# Editing a nanobody against the molybdopterin synthase sulfur carrier subunit

The target is the molybdopterin synthase sulfur carrier subunit from Gammaproteobacteria.

Target sequence: MTIKLCFFARFREKLAINEESYTLESTTCTVEQLLMQLAARGEVWSSLFDGSQNVLVAINQNMATLTSSVSDGDEVAFFPPVTGG

Starting nanobody: DVQLVESGGGLVQAGGSLRLSCAASGFTDSPTTAYWGRQAPGKGREWVSGISHDGDVKAYASSVKGRFTISRDNAKNTLYLQMNNLKPEDTALYYCVKGAVSSDEDTPIISWNNYWGQGTQVTVSS

Folding the sequences together gives this model.
């Protein structure tokens, strides 16, 4: 499947990109699986997606959870929580 | 108290195998995504392998794919890393990372505020 990754705030800054067309071998994918694949890239990707930082994920502008499914053609957005602390 | 304790490290010759364990205690939450990282002397941390909360999905850094296998036993709150065909460049302090559950199906914020073990040393001699 192919999806569009969108990066906001510190994710965009650290990665120096705002979006990416991403191709998966699997026909099924959860947000948890996607985060692990991104972390597996190493370098700055690991520091952002290895669980050391909180992340909000939206699929097609709807807030998602770890178990939410990603489908072919989806837009998946990554941004930090705005709450302090 | 939440605690992660790694074990199974040691000195091994190149081509050998080791099995690492990470025992988690003090967690009252559902299983979370977990991973193994490593840090070689004088280098930054490297992500090695991760596993989904239910153990069904696994991912590996390219440097270890085909040689390392991650697994978990959620009934024992234990994470494992089977390392085969070890090479001198695998020498590092290996640590596990497990997040506290801060999201579920109905929660929009995804967080695994990580708990870090102290690590177990793996040394591979040529």
């Amino acid at each position: 499947m192919t999806i569009k990754l969108c990066f906001f705030a510190r994710f965009r800054e650290k990665l120096a990109i705002n979006e990416e067309s991403y191709t998966l071998e699997s026909t099924t994918c959860t947000v948890e699986q996607l985060l692990m694949q991104l972390a597996a890239r190493g370098e700055v990707w690991s520091s952002l997606f290895d669980g050391s930082q909180n992340v909000l994920v939206a699929i097609n502008q709807n807030m998602a959870t770890l178990t939410s499914s990603v489908s072919d053609g989806d837009e998946v957005a990554f941004f930090p929580p705005v709450t302090g602390g | 108290d939440v605690q992660l304790v790694e074990s199974g490290g040691g000195l091994v010759q190149a081509g050998g195998s080791l099995r690492l364990s990470c025992a988690a205690s003090g967690f009252t939450d559902s299983p979370t995504t977990a991973y193994w990282g490593r840090q070689a002397p004088g280098k930054g941390r490297e992500w090695v392998s991760g596993i989904s909360h239910d153990g069904d999905v696994k991912a590996y850094a390219s440097s270890v794919k085909g040689r390392f296998t991650i697994s978990r036993d959620n009934a024992k709150n234990t994470l494992y890393l089977q390392m085969n065909n070890l090479k001198p460049e695998d020498t590092a302090l290996y640590y596990c990372v497990k997040g506290a559950v801060s999201s579920d199906e109905d929660t929009p914020i995804i967080s695994w505020n990580n708990y870090w073990g102290q690590g177990t040393q793996v040394t591979v001699s040529s």

Every structure and binding effect described here is inferred by computation, and none has been measured.

## K58T and P108Y

In the binder, CDR2's K58 has no lasting contact, while CDR3's P108 rests on target M63. What happens with K58T and P108Y together?

Predicted affinity rises, and this variant becomes the baseline. Y108 lies against target M63 and T65, T58 grazes target M36, and binder W47 also picks up M36. The broader tyrosine ring may cover more surface, though neither edit is tested alone.

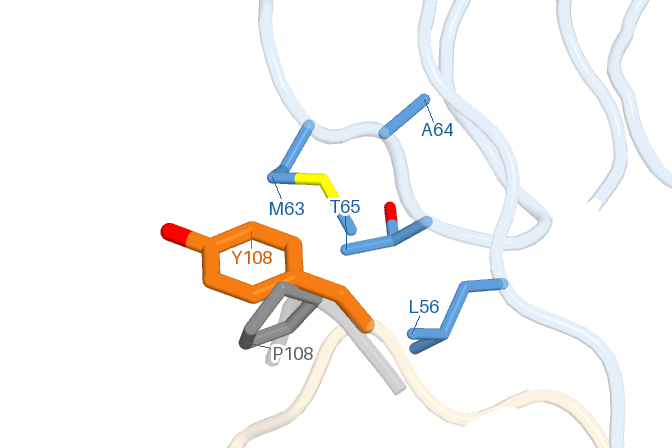
P108Y, with the old side chain in gray, the new one in orange, and target L56, M63, A64 and T65 in blue. These views use one predicted model apiece and draw its polar contacts as dashes; the text goes by what most predictions agree on, which may be fewer bonds.

## G50R

Binder G50, in CDR2, only brushes target M36. What does the long, charged side chain of G50R do here?

It brings a large predicted loss, so glycine stays. The variant has no reliably modelled pose, possibly because there is too little room for arginine against the target helix.

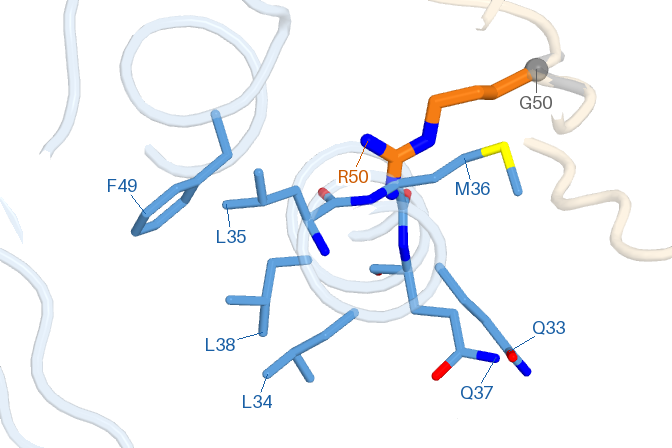
G50R laid onto the earlier pose, beside target Q33, M36, Q37 and F49.

## W112F

CDR3's W112 sits against target L35 and D50. How does the smaller ring of W112F fare?

The variant comes out ahead in the prediction and is carried forward. F112 now meets target G51 and L66. A compact aromatic ring may settle into this partly hydrophobic patch more easily than tryptophan does.

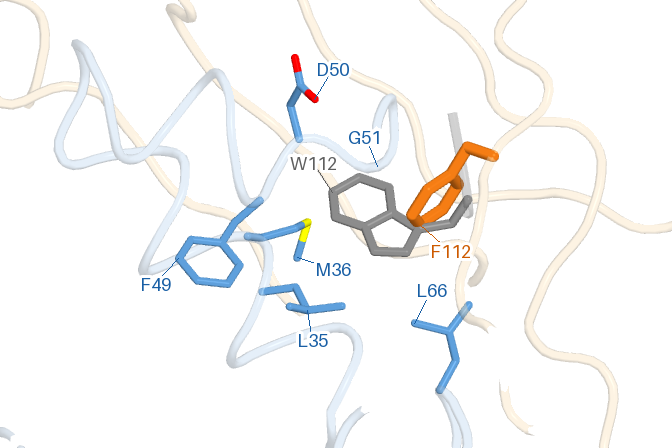
W112F among target L35, D50, G51 and L66.

## V57T and A59G

In CDR2, V57 touches target Q33 and M36, and A59 also touches M36. What if V57T adds a hydroxyl while A59G removes a methyl?

Predicted affinity falls sharply, and both edits are dropped. No dependable pose emerges. Each edit takes nonpolar surface away from the target methionine, a plausible cost, but their effects cannot be separated.

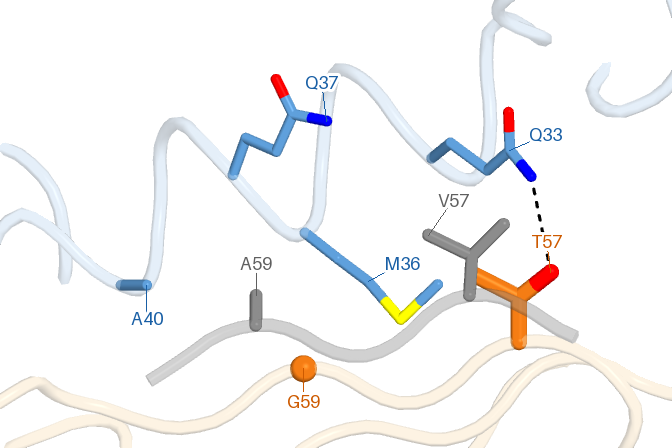
V57T and A59G near target Q33, M36, Q37 and A40.

## I110G

CDR3's I110 nestles among target L35, V55, V57 and L66, and forms a backbone-to-backbone hydrogen bond with V55. What follows when I110G removes its side chain?

The variant is far inferior by the score and cannot be placed with confidence, so isoleucine remains. Glycine could still make the backbone bond, but it probably leaves the hydrophobic patch unfilled and loosens the loop.

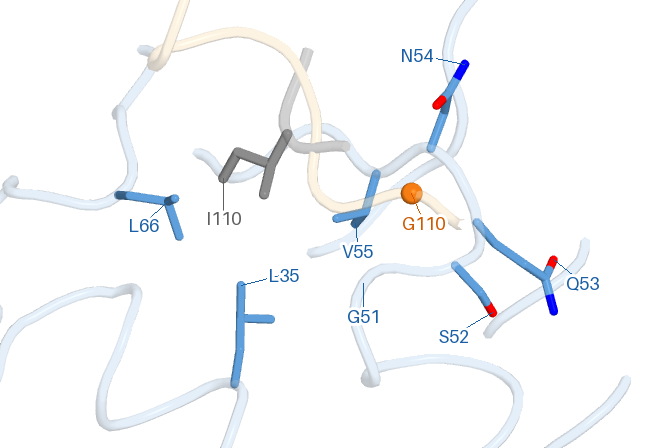
I110G laid onto the earlier pose, with target L35, N54, V55 and L66.

## Y108L

Y108 in CDR3 covers target M63 and T65. How does Y108L, a branched side chain in place of a ring, compare?

Predicted affinity decreases, and tyrosine is kept. L108 contacts target V57, A64 and T65 but leaves M63, while binder S103 loses its hold on target T65 and L66. The flat ring may suit the methionine better and support the loop's arrangement.

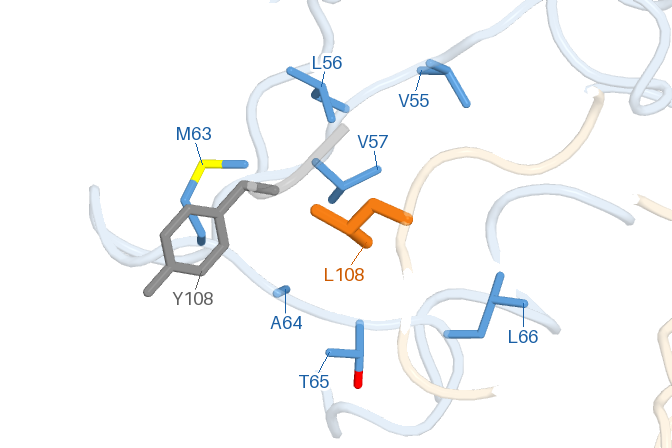
Y108L, with the old binder laid onto the new pose, near target V57, M63, A64 and T65.

## S103G

S103, also in CDR3, touches target T65 and hydrogen-bonds to the backbone of target L66. What is the effect of S103G?

The result is a predicted loss, leaving the baseline unchanged. G103 makes no consistent contact. The missing hydroxyl could be responsible, as could glycine's added flexibility.

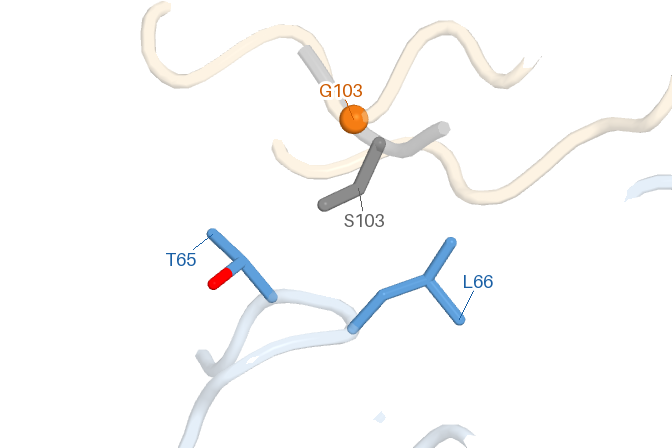
S103G beside target T65 and L66.

## V57A and S111T

Binder V57 in CDR2 leans on target Q33 and M36, while S111 in CDR3 hydrogen-bonds to target N54. Where do V57A and S111T take the design?

Predicted affinity increases, and both edits join the baseline. A57 keeps only target Q33, T111 lightly touches target G51 and N54, and binder S103 loses its packing and hydrogen bond. These thinner contacts do not explain the gain.

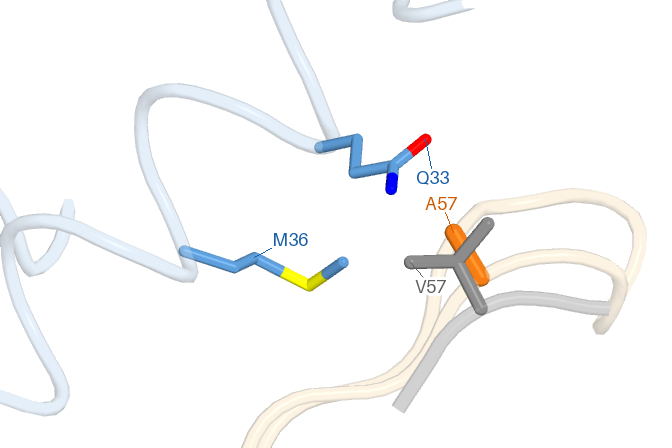
V57A beside target Q33 and M36.

## N113Y

CDR3's N113 lies against target G51 and S52. How does this target loop take to the aromatic ring of N113Y?

The variant comes out behind in the prediction and is set aside. Y113 finds no stable partner, and binder F112 loses a contact with target D50. The ring may be too bulky to sit where asparagine does.

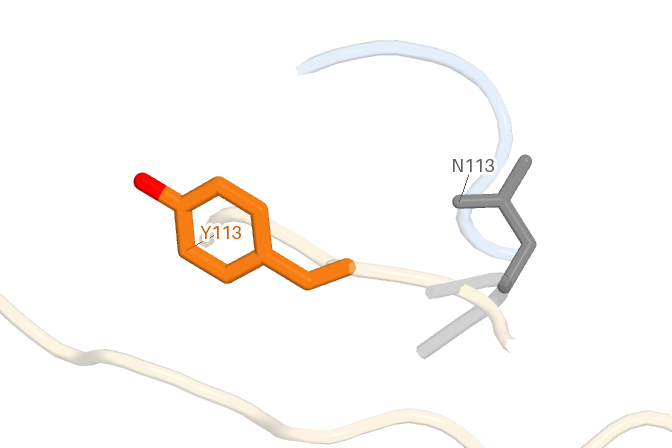
N113Y, with the old binder laid onto the new pose and no target residue close enough to draw.

## G50S and N113R

Binder G50 in CDR2 just reaches target M36, and N113 in CDR3 meets target G51 and S52. What comes of pairing G50S with N113R?

A large predicted loss follows, with no trustworthy pose, and neither edit is kept. Both positions have already fared worse with larger residues, so crowding at either is plausible.

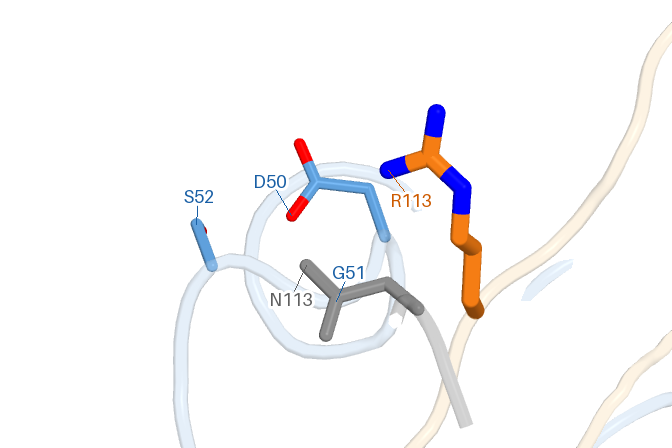
N113R near target D50, G51 and S52.

## Y35N and F112Q

CDR1's Y35 rests on target D50, and CDR3's F112 touches target L35, D50 and G51 in the current baseline. What if Y35N and F112Q turn both rings into amides?

Predicted affinity falls steeply, so the rings stay. The variant's placement is uncertain. Polar amides probably cannot replace the broad packing surfaces around target D50, although either edit could account for the loss.

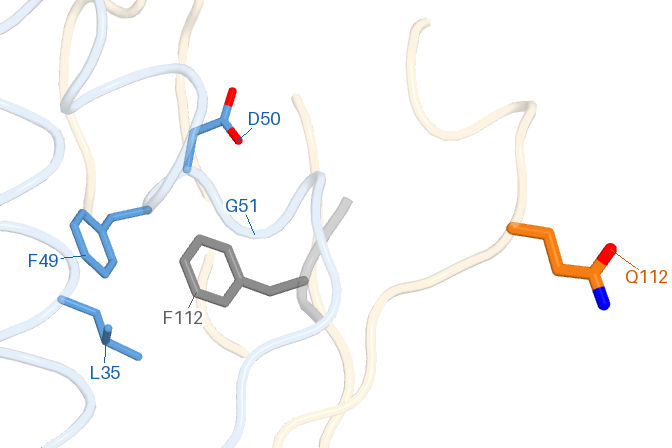
F112Q laid onto the earlier pose, with target L35, F49, D50 and G51.

## Y35F and S52I

Y35 in CDR1 contacts target D50, while binder S52 in CDR2 contacts target E32. How do Y35F and S52I, each removing a hydroxyl, perform?

This variant is far inferior by the score and is discarded. F35 still meets target D50, and I52 spreads across target E32, Q33 and M36, while binder T33 loses M36. Hydroxyls may be better neighbors for these acidic residues, but the pair does not reveal which edit matters.

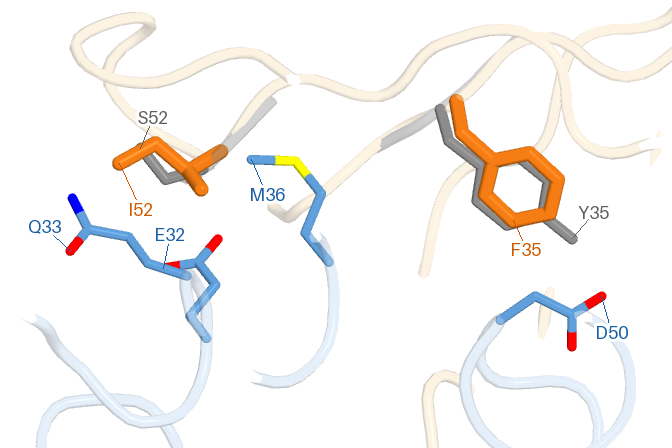
S52I and Y35F with target E32, Q33, M36 and D50.

## S52N and H53S

In CDR2, S52 sits against target E32, and H53 hydrogen-bonds to that glutamate through both backbone and side chain. What happens with a different polar pair, S52N and H53S?

The variant comes out far behind in the prediction, without a convincing pose, and the baseline stands. Engaging the glutamate may take a particular geometry as well as polarity.

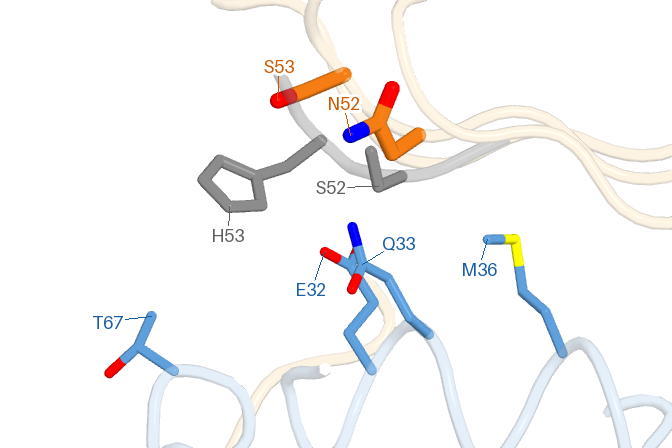
S52N and H53S near target E32, Q33, M36 and T67.

## A34M, G99Q and I109V

Neither A34 in CDR1 nor G99 in CDR3 holds a regular contact, while CDR3's I109 touches target N54, L56 and P81. What do A34M, G99Q and I109V do together?

They give a predicted gain, and all three enter the baseline. Q99 hydrogen-bonds to the backbone of target D50, V109 retains target L56 and P81, and M34 has no lasting contact.

Elsewhere, binder H53 gains packing against target E32, binder V101 meets target L66, and the backbone of binder F112 bonds to target N54. In exchange, binder T33, I110 and F112 lose packing against target E32, L35 and D50, respectively. The new hydrogen bonds may help, but no single edit can take the credit.

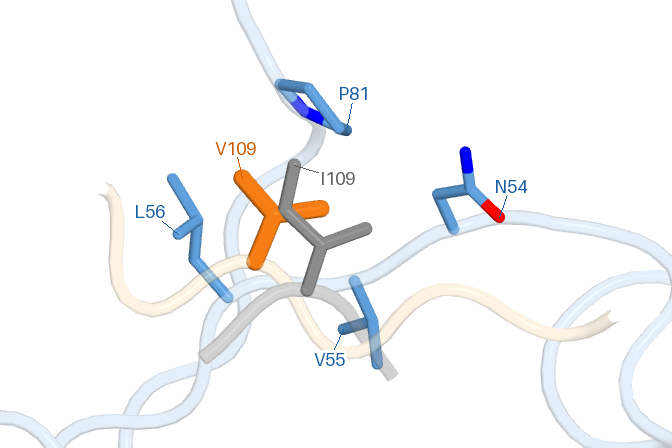
I109V beside target N54, V55, L56 and P81.

## T107I and N114T

Within CDR3, T107 has no steady partner, whereas N114 touches target G51 and hydrogen-bonds to the backbones of target D50 and G51. How do T107I and N114T fare?

Predicted affinity decreases greatly, and both are rejected. I107 skims target T65 and binder I110 gains target V57, but T114 only brushes G51. Threonine may be too short to reproduce asparagine's bonds, though T107I could also contribute.

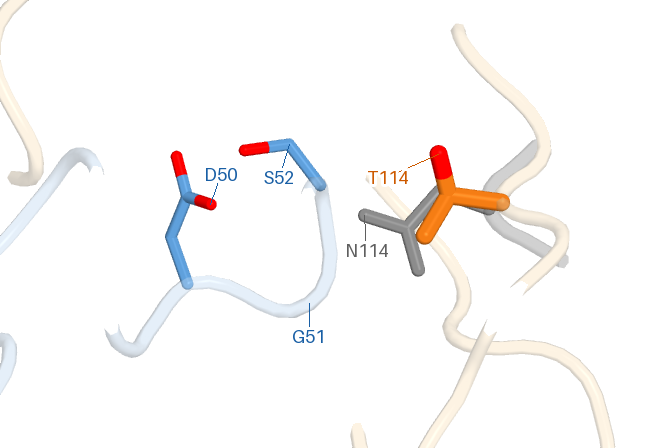
N114T near target D50, G51 and S52.

## A100D and S103T

CDR3's A100 makes no persistent contact, and S103 now only grazes target T65. What results from A100D and S103T?

The variant is inferior by the score, so neither edit is retained. T103 packs against target T65, binder Y35 bonds to the backbone of target D50, and the backbone of binder T58 bonds to target Q37. These added contacts leave the loss unexplained, although the new negative charge might carry a cost.

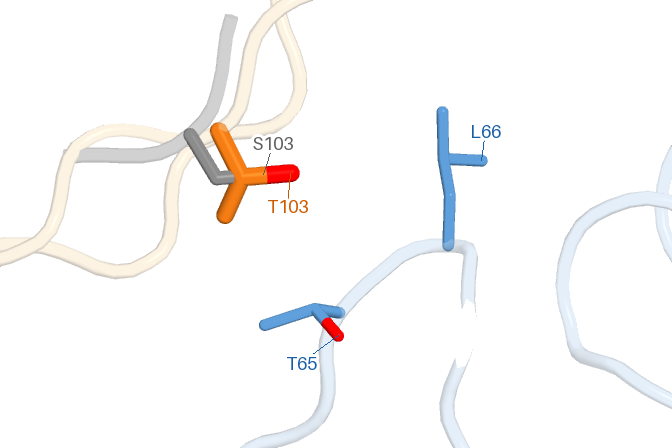
S103T beside target T65 and L66.

## What this target wants from a binder

The best design carries A34M, V57A, K58T, G99Q, P108Y, I109V, S111T and W112F. It comes out far ahead of the start in the prediction, with a confidently modelled interface.

Final sequence: DVQLVESGGGLVQAGGSLRLSCAASGFTDSPTTMYWGRQAPGKGREWVSGISHDGDATAYASSVKGRFTISRDNAKNTLYLQMNNLKPEDTALYYCVKQAVSSDEDTYVITFNNYWGQGTQVTVSS

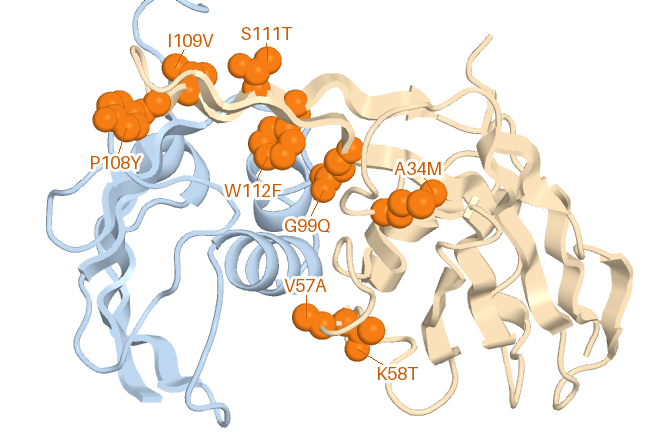
The final complex, with the target in pale blue, the binder in pale orange, and side chains that differ from the start as orange spheres.

The predictions favor hydrophobic and aromatic side chains in CDR3: I110 against target V55 and L66, V109 against target L56 and P81, Y108 on target M63, and F112 by target G51. The clearest single-edit preferences here are isoleucine over glycine at 110, tyrosine over leucine at 108, and phenylalanine over tryptophan at 112.

Around this core, the favored design has well-placed polar groups, though the evidence comes from combined edits. The amides of binder Q99 and N114 bond to the target backbone around D50 and G51, binder Y35 engages target D50, and binder T33, S52 and H53 surround target E32. Small residues at binder positions 50, 57 and 59 face the target helix.

The predictions argue against bulk at binder positions 50 and 113, glycine at 103 or 110, and replacing both rings at 35 and 112 with amides. They also disfavor the variants that disturb the binder's polar partners for target E32 and the D50–G51 backbone, even when new contacts appear elsewhere.